User: I want to learn what makes an antibody bind this target better, one substitution at a time. The target is acetyl-CoA synthetase, or possibly a single domain of it: MTAIKKAYPDAKIEGVSVQQMARPGVEVIIGMSKDAQFGPVIMFGLGGILVEILKDVSFRIVPLEKRDAREMIKEIKGYPVLEGYRGQEAVDIKNLEELILKVSAFVERHPEIDELDLNPVFAYSDGATAVDARVILGEE
User: The starting binder is an antibody Fv, heavy chain then light chain: VH: QVQLVQSGAEVKKPGASVKVSCKASGYTFTDRAIHWVRQAPGQGLEYMGWIYPKNGDSNYAQKFQGRVTMTRDTSISTVYMEVRRLRSDDTAVYYCATGRFYLPVWGQGTLVTVSS VL: DIVMTQSPSSLSASVGDRVTITCRASQNINSSLHWYQHEPGKAPKLLIYAARFVKGGVTSRFSGSGSGTDFTLTISTLQPEDFATYYCLQLYSLPFTFGGGTKVDIK

Modelled complex:
Amino acid sequence: MTAIKKAYPDAKIEGVSVQQMARPGVEVIIGMSKDAQFGPVIMFGLGGILVEILKDVSFRIVPLEKRDAREMIKEIKGYPVLEGYRGQEAVDIKNLEELILKVSAFVERHPEIDELDLNPVFAYSDGATAVDARVILGEE
Amino acid sequence: QVQLVQSGAEVKKPGASVKVSCKASGYTFTDRAIHWVRQAPGQGLEYMGWIYPKNGDSNYAQKFQGRVTMTRDTSISTVYMEVRRLRSDDTAVYYCATGRFYLPVWGQGTLVTVSS
Amino acid sequence: DIVMTQSPSSLSASVGDRVTITCRASQNINSSLHWYQHEPGKAPKLLIYAARFVKGGVTSRFSGSGSGTDFTLTISTLQPEDFATYYCLQLYSLPFTFGGGTKVDIK
Repeated sequence: MTAIKKAYPDAKIEGVSVQQMARPGVEVIIGMSKDAQFGPVIMFGLGGILVEILKDVSFRIVPLEKRDAREMIKEIKGYPVLEGYRGQEAVDIKNLEELILKVSAFVERHPEIDELDLNPVFAYSDGATAVDARVILGEE
Repeated sequence: QVQLVQSGAEVKKPGASVKVSCKASGYTFTDRAIHWVRQAPGQGLEYMGWIYPKNGDSNYAQKFQGRVTMTRDTSISTVYMEVRRLRSDDTAVYYCATGRFYLPVWGQGTLVTVSS
Repeated sequence: DIVMTQSPSSLSASVGDRVTITCRASQNINSSLHWYQHEPGKAPKLLIYAARFVKGGVTSRFSGSGSGTDFTLTISTLQPEDFATYYCLQLYSLPFTFGGGTKVDIK
């Protein structure tokens, strides 16, 4: 307690407790696979059982615009989790939109990519971090 | 590359049990749920339930509660689906299926025939 | 449980015909509707995912449309290999449920 106060004089005891109760971030999955007719399709959902079991996912055709990224995030049933469910801080939705747009631009520049899987991506109130990425290349 | 391979056909008598295996390859086995579907002769496809290999959790459609058990063995990337107290109307082809965002990958099917 | 009502239950058609199959959900399922082709003795084959996206490797003769409660699978020019039973599947809410199927027979 005293050592924490000394190192972080503006930190509150409630702030330390909140961080101990805070999740490491909201887990999301961002995927891409190629559709035979439409080309690359971006997929979005919350990680864990929400995607793997419940299949709570949304889909958009590359290239995405800002509206596409915003709408696909809001489309999932789990969207309230991103807004700060039960006292948790809201995720920076705009930052998550920007990450999705970067993925869209990336796969557009790299047509050799057949599949992409960012799982998990941890989304926070001030950013997002992809923890694992898998890329599968197609044949030339 | 992602593949599900099921055990072979079985013939059983009413009252017995059957255990169908589904071996996964081409992906990290614990990352995806495996779903079970059956089709009785002359009937449509019928959803049975799911198992999540990461923790072994399972859930069954109400019709199958109490008679169906799903388990997994992570060391050999295999799930099992057991139907107990078999009846003649359990005669069907049983399928396992998987996928992250939808269900694209299916096993080849296992015919279970229940006859006296 | 979400009830998926598929129409027609069967149809007879000739090679070259345009075939339309419909699927209606008992509640809004957004676009969480997927179409399968099933031949006896084979595993079901995914044709269309999320109402309208054609699975890689599936011929462009197949297309899907709809959202909410009403969905359509279209085969633009029926071929001999398309005589099969077609199923819709909702992945919106557990338990997942199939439509009753549409058997497409040669006329």
User: What does the site look like?

Advisor: Every structure and every effect on binding discussed here is computed by a prediction model; none has been measured at the bench. H: and L: mark the binder's heavy and light chains, numbered sequentially along each chain, and names without a prefix belong to the target.

In the modelled complex, the antibody covers a largely hydrophobic surface: I49, V51, I53 and L54 on a helix, with I29, V41, M43, F59 and I61 on neighbouring strands. Charges punctuate it: E52 and D117 are acidic, K55 and K77 basic, and D35 sits in a loop beside F38. CDR-H3 reaches the middle, where H:R100 forms salt bridges with E52 and D117 and H:F101 lies against I29, M43, V51 and F59. In CDR-L2, L:F53 covers D35, F38, V41, F59 and I61.

User: Start with three substitutions together: H:R100M in CDR-H3, L:N30G in CDR-L1 and L:L94F in CDR-L3. Is this variant worth synthesizing if my goal is tighter binding?

Advisor: No, it is predicted to bind worse, so the starting design stays the running best. H:R100 had packed on I29, V51, E52 and N119, besides its salt bridges and a backbone hydrogen bond to K55. In the variant, the whole pose shifts and H:M100 lies against Y85 instead. L:L94 trades its packing on L54 for a faint touch on E52, while residue L:30 has no steady contact before or after. A likely reason is that uncharged methionine cannot pair with the two acids, though the three changes can't be separated.

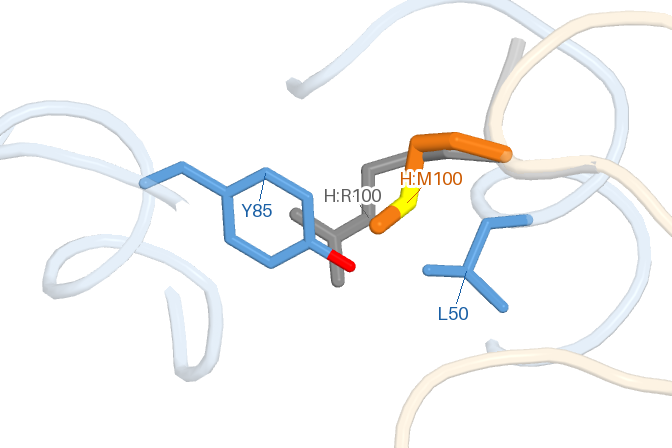
H:R100M with target residues L50 and Y85, the old binder laid onto the new pose; the old side chain is gray, the new one orange and the target's residues blue. Only one of the repeated predictions is pictured each time, with dashes for its possible hydrogen bonds; the discussion ignores those that don't recur across predictions.

User: Imagine a version that differs from the running best only by H:R100L, L:V54L in CDR-L2 and L:L91Q in CDR-L3. How would its affinity compare?

Advisor: Lower than the reference, by prediction, and the running best is unchanged. H:L100 still packs on I29 and V51 and keeps the backbone hydrogen bond to K55, but both salt bridges are gone. H:F101 also loses its packing on F59. On the light chain, L:L54 keeps a backbone hydrogen bond to D35 and packs on A36, and L:Q91 stays on K55 as leucine did. The lost charge pairing is the plainest candidate, not a proven cause.

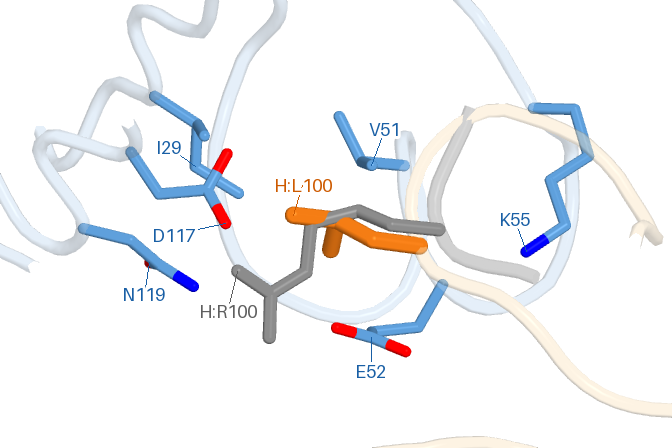
H:R100L with target residues I29, V51, E52, K55, D117 and N119.

User: What would you expect H:G99Y, L:F53R and L:L94R to do to the strength of binding, if anything?

Advisor: Weaken it greatly, according to the model, so this variant is dropped. Before the change, H:G99 gives a backbone hydrogen bond to K55, L:F53 packs on D35, F38, V41, F59 and I61, and L:L94 sits on L54. The model finds no dependable placement for the new residues, so there are no new contacts to compare. One plausible problem is that both arginines put charge where the target is mostly hydrophobic, but the share of each substitution is unknown.

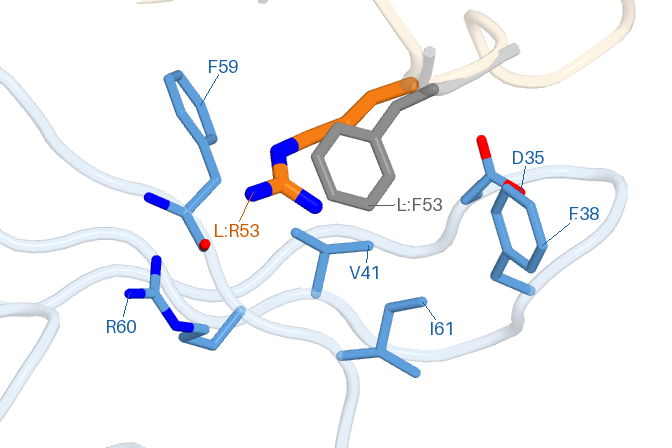
L:F53R with target residues D35, F38, V41, F59, R60 and I61, the variant laid onto the earlier design's pose.

User: Does combining H:R100G with L:F53P weaken the interaction between the binder and the target?

Advisor: Yes, a large loss is predicted, and the running best stands. Glycine has no side chain to pack on I29 and V51 or to pair with E52 and D117. Proline is smaller than the phenylalanine that covered F38, F59 and I61. The variant's pose is too uncertain to read in detail, so the inference is simply that much side-chain contact disappears at two places at once.

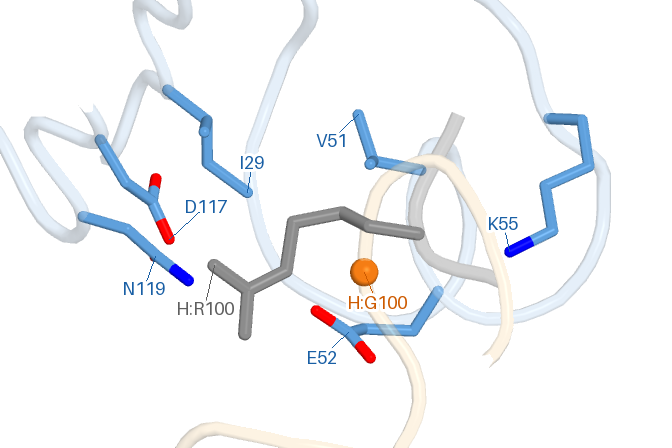
H:R100G with target residues I29, V51, E52, K55, D117 and N119.

User: Next, H:D31T in CDR-H1 with H:F101N and H:Y102I in CDR-H3. Is that variant worth synthesizing for tighter binding?

Advisor: Probably not: the prediction is much weaker binding, and nothing is carried forward. H:D31 only grazes E52 at the outset. H:F101 matters more in the pose, packing on I29, G31, M43, V51, V57 and F59, while H:Y102 adds packing on M43 and F59. No trustworthy pose emerges for the variant. Polar asparagine looks poorly suited to the greasy pocket around H:101, although the triple change leaves the blame shared.

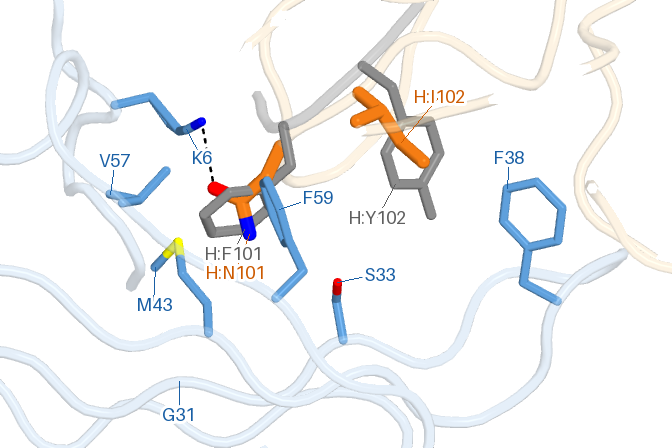
H:F101N and H:Y102I with target residues K6, G31, S33, F38, M43, V57 and F59.

User: Imagine a version that differs from the running best only by H:F101W. How would its affinity for the target compare?

Advisor: Higher than the reference, the model predicts, so H:W101 is carried forward. Tryptophan keeps the packing on I29, M43, V51, V57 and F59, adds F44 and gives up G31. H:Y102 loses its packing on M43 in this pose. Since this is a single substitution, the predicted gain belongs to it. The likely reason is tryptophan's larger aromatic surface in a hydrophobic pocket.

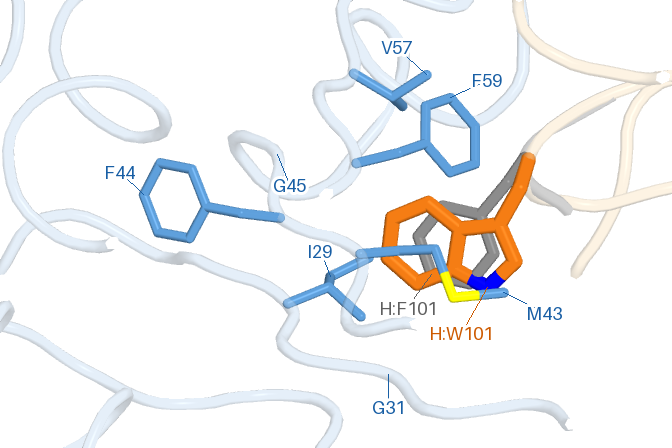
H:F101W with target residues I29, G31, M43, F44, G45, V57 and F59.

User: With H:W101 now in place, what would you expect H:W101M and L:F53N to do to the strength of binding?

Advisor: Probably weaken it severely, so H:W101 and L:F53 both remain. The tryptophan packs on I29, M43, F44, V51, V57 and F59, and the phenylalanine on D35, F38, V41, F59 and I61. The model cannot place the variant reliably. Methionine is hydrophobic but not aromatic, and asparagine is small and polar, so each probably covers its patch less well. Which one costs more can't be told.

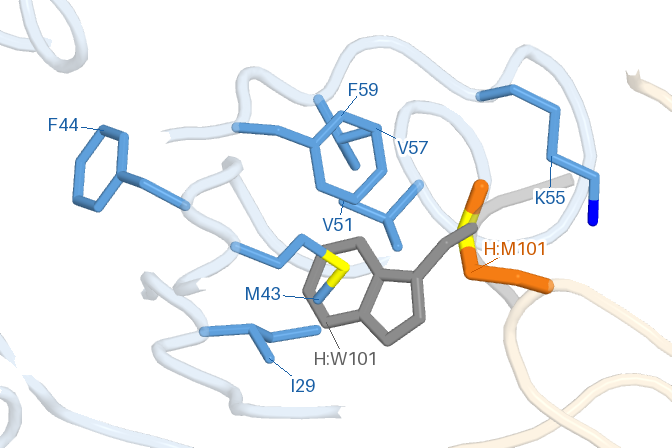
H:W101M with target residues I29, M43, F44, V51, K55, V57 and F59.

User: Does changing two CDR-L2 residues, L:R52I and L:V54R, weaken the interaction?

Advisor: No, it is predicted to be essentially unaffected, and neither substitution is adopted. L:R52 had only brushed F38 and I61, whereas L:I52 packs on F38. At L:54, the hydrogen bond to D35 survives the change. That bond comes from the binder's backbone, which probably explains why arginine is tolerated there. H:H35 also gains packing on I53, yet the contacts don't show why these gains bring no predicted benefit.

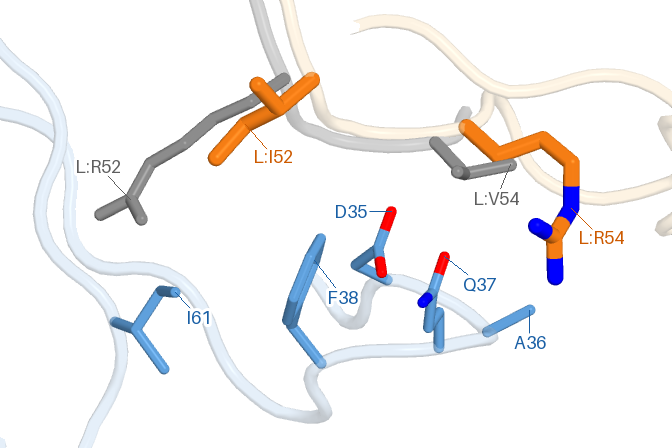
L:V54R and L:R52I with target residues D35, A36, Q37, F38 and I61.

User: Now H:H35F in CDR-H1, L:S31N in CDR-L1 and L:F53L in CDR-L2. Is that variant worth synthesizing?

Advisor: Yes, likely worth it: tighter binding is predicted, and all three substitutions are carried forward. H:H35 had made only light contact with E52, I53 and K55, while H:F35 packs firmly on I53 and K55. L:N31 gains a slight touch on E75, where serine had no steady contact. L:L53 stays on F38, V41, F59 and I61 but gives up D35. Phenylalanine's hydrophobic ring probably suits I53 better than histidine does, but the trio was changed together, so no one member earns the credit.

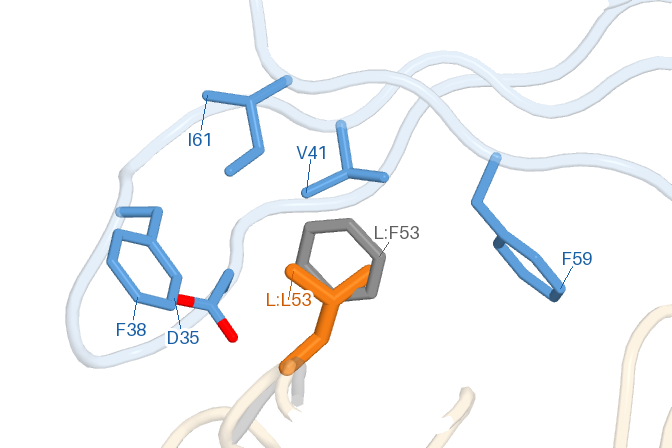
L:F53L with target residues D35, F38, V41, F59 and I61.

User: Imagine a version that differs from the running best only by H:R100N, L:Y49N in the light-chain framework and L:L53Y. How would its affinity compare?

Advisor: Far lower than the reference, by prediction, leaving the running best as it was. H:R100 currently packs on I29, V51 and E52 and bridges to E52 and D117. L:Y49 packs on F59, and L:L53 on F38, V41, F59 and I61. The variant has no pose worth interpreting. Asparagine carries no charge to answer the two acids, which may contribute, but the test doesn't reveal how tyrosine at L:53 would fare alone.

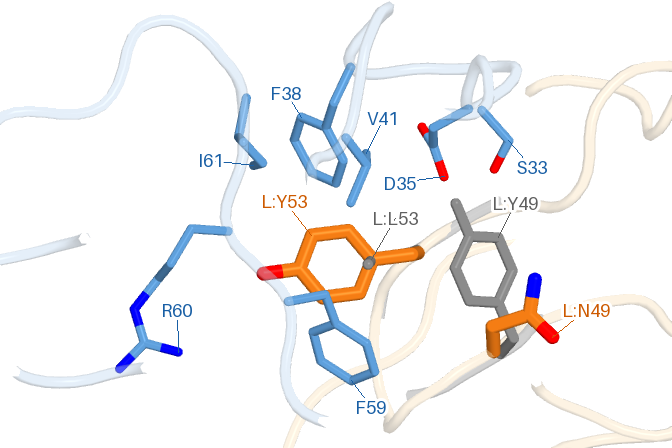
L:L53Y and L:Y49N with target residues S33, D35, F38, V41, F59, R60 and I61.

User: What would you expect H:G99P and L:Y92T to do to the strength of binding, if anything?

Advisor: Probably weaken it a great deal, so both original residues stay. H:G99 supplies a backbone hydrogen bond to K55. L:Y92, in CDR-L3, supplies another to K77 and also packs on it. The variant's placement is unreliable. Threonine is much smaller than tyrosine and likely covers K77 less, while proline is more rigid than glycine and may not suit the loop. The two effects remain entangled.

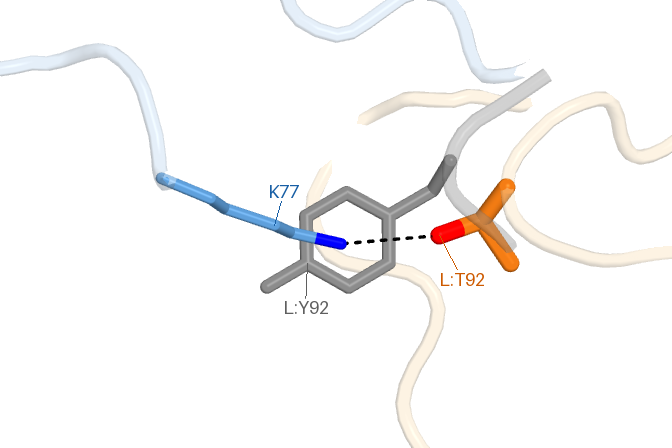
L:Y92T with target residue K77.

User: Does H:R32Y, together with H:F35H and H:W101F, weaken the interaction? The last two restore the starting residues.

Advisor: Yes, strongly, according to the prediction, and the running best keeps H:R32, H:F35 and H:W101. H:Y32 merely grazes E52, just as arginine did. H:H35 falls back to light contact with E52, I53 and K55. H:F101 regains G31 but loses F44. Reduced hydrophobic packing fits the direction, yet these modest contact changes don't account for so large a drop.

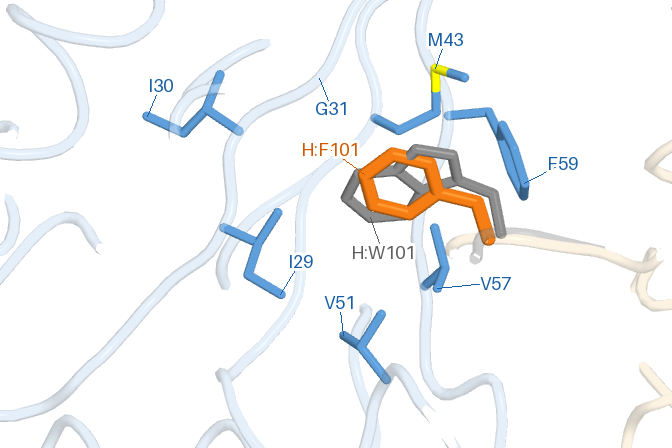
H:W101F with target residues I29, I30, G31, M43, V51, V57 and F59.

User: Is H:R32Y with H:Y52K in CDR-H2 worth synthesizing if my goal is tighter binding?

Advisor: No, it is expected to bind much worse, so the running best holds. H:Y52 packs on I49, E52 and I53, while H:R32 has only a marginal touch on E52. No reliable pose is available for the pair. Lysine lacks tyrosine's aromatic ring, which is probably a poor exchange beside two isoleucines, though H:R32Y could also contribute.

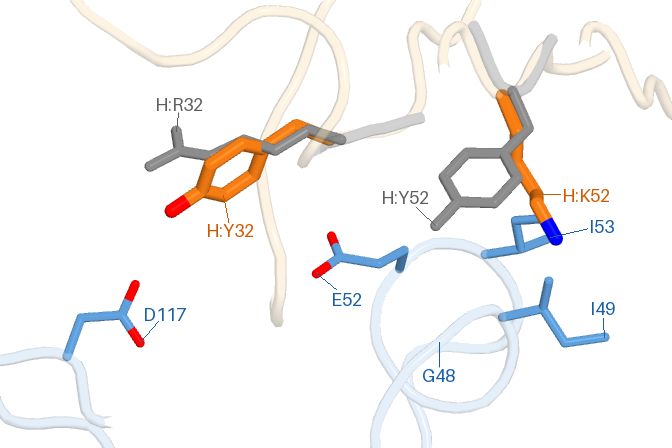
H:Y52K and H:R32Y with target residues G48, I49, E52, I53 and D117, the variant laid onto the earlier design's pose.

User: Imagine a version that differs from the running best only by H:P104D in CDR-H3 and L:F96Y in CDR-L3. How would its affinity compare?

Advisor: Higher than the reference, by prediction, and both substitutions are carried forward. L:F96 packs on K55; L:Y96 keeps that packing and its side chain adds hydrogen bonding to the backbone of I53 and L54. Residue H:104 has no steady contact before or after, and H:A33 loses its packing on I53. Tyrosine's added polar group is the likeliest source of the gain, but H:P104D was not tested separately.

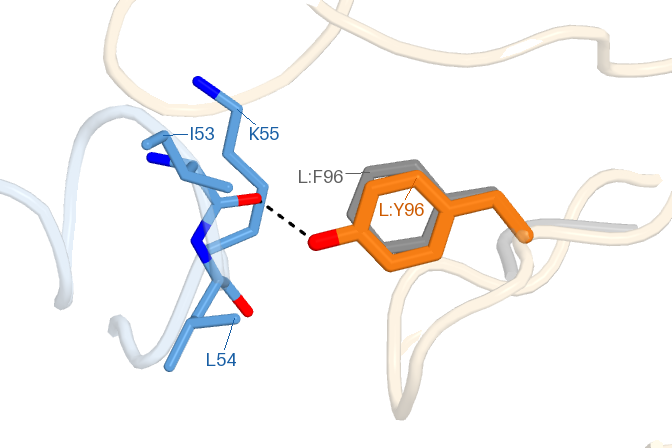
L:F96Y with target residues I53, L54 and K55.

User: Which design is the overall best, and what does this target want from a binder?

Advisor: The overall best is that last variant, predicted to bind far better than the start. It carries H:H35F, H:F101W, H:P104D, L:S31N, L:F53L and L:F96Y: VH: QVQLVQSGAEVKKPGASVKVSCKASGYTFTDRAIFWVRQAPGQGLEYMGWIYPKNGDSNYAQKFQGRVTMTRDTSISTVYMEVRRLRSDDTAVYYCATGRWYLDVWGQGTLVTVSS VL: DIVMTQSPSSLSASVGDRVTITCRASQNINNSLHWYQHEPGKAPKLLIYAARLVKGGVTSRFSGSGSGTDFTLTISTLQPEDFATYYCLQLYSLPYTFGGGTKVDIK

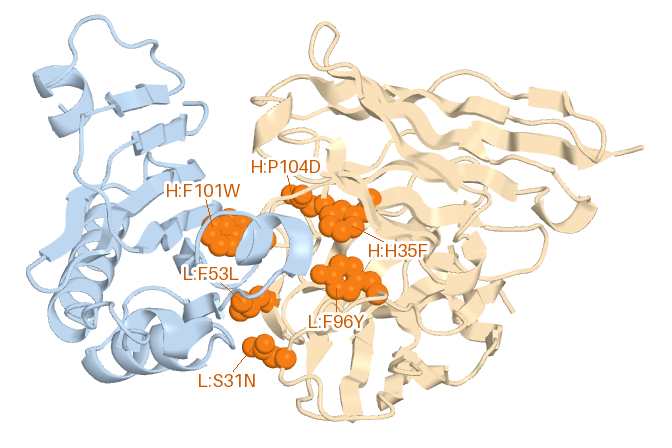
The whole final complex, with the target pale blue, the binder pale orange and the side chains that differ from the start as orange spheres.

Advisor: The predictions favor a large aromatic at H:101, over I29, M43, F44, V51, V57 and F59. Tryptophan improves on phenylalanine by itself; asparagine and methionine appear only in much weaker combinations. They also favor keeping arginine at H:100, facing E52 and D117: methionine, leucine, glycine and asparagine all coincide with losses, though never alone.

At L:53, phenylalanine and leucine both serve the hydrophobic patch around F38, F59 and I61. Arginine, proline, asparagine and tyrosine there all accompany large losses, with other changes present each time. Phenylalanine at H:35 and tyrosine at L:96 look favorable near I53 and K55, again with shared credit.

Keeping H:G99, H:Y52 and L:Y92 is the cautious choice, since the combinations that replace them do badly. L:54 seems more forgiving, because its hydrogen bond to D35 comes from the backbone. Above all, the predictions advise against stripping charge from H:100 or placing small or polar side chains over the hydrophobic core.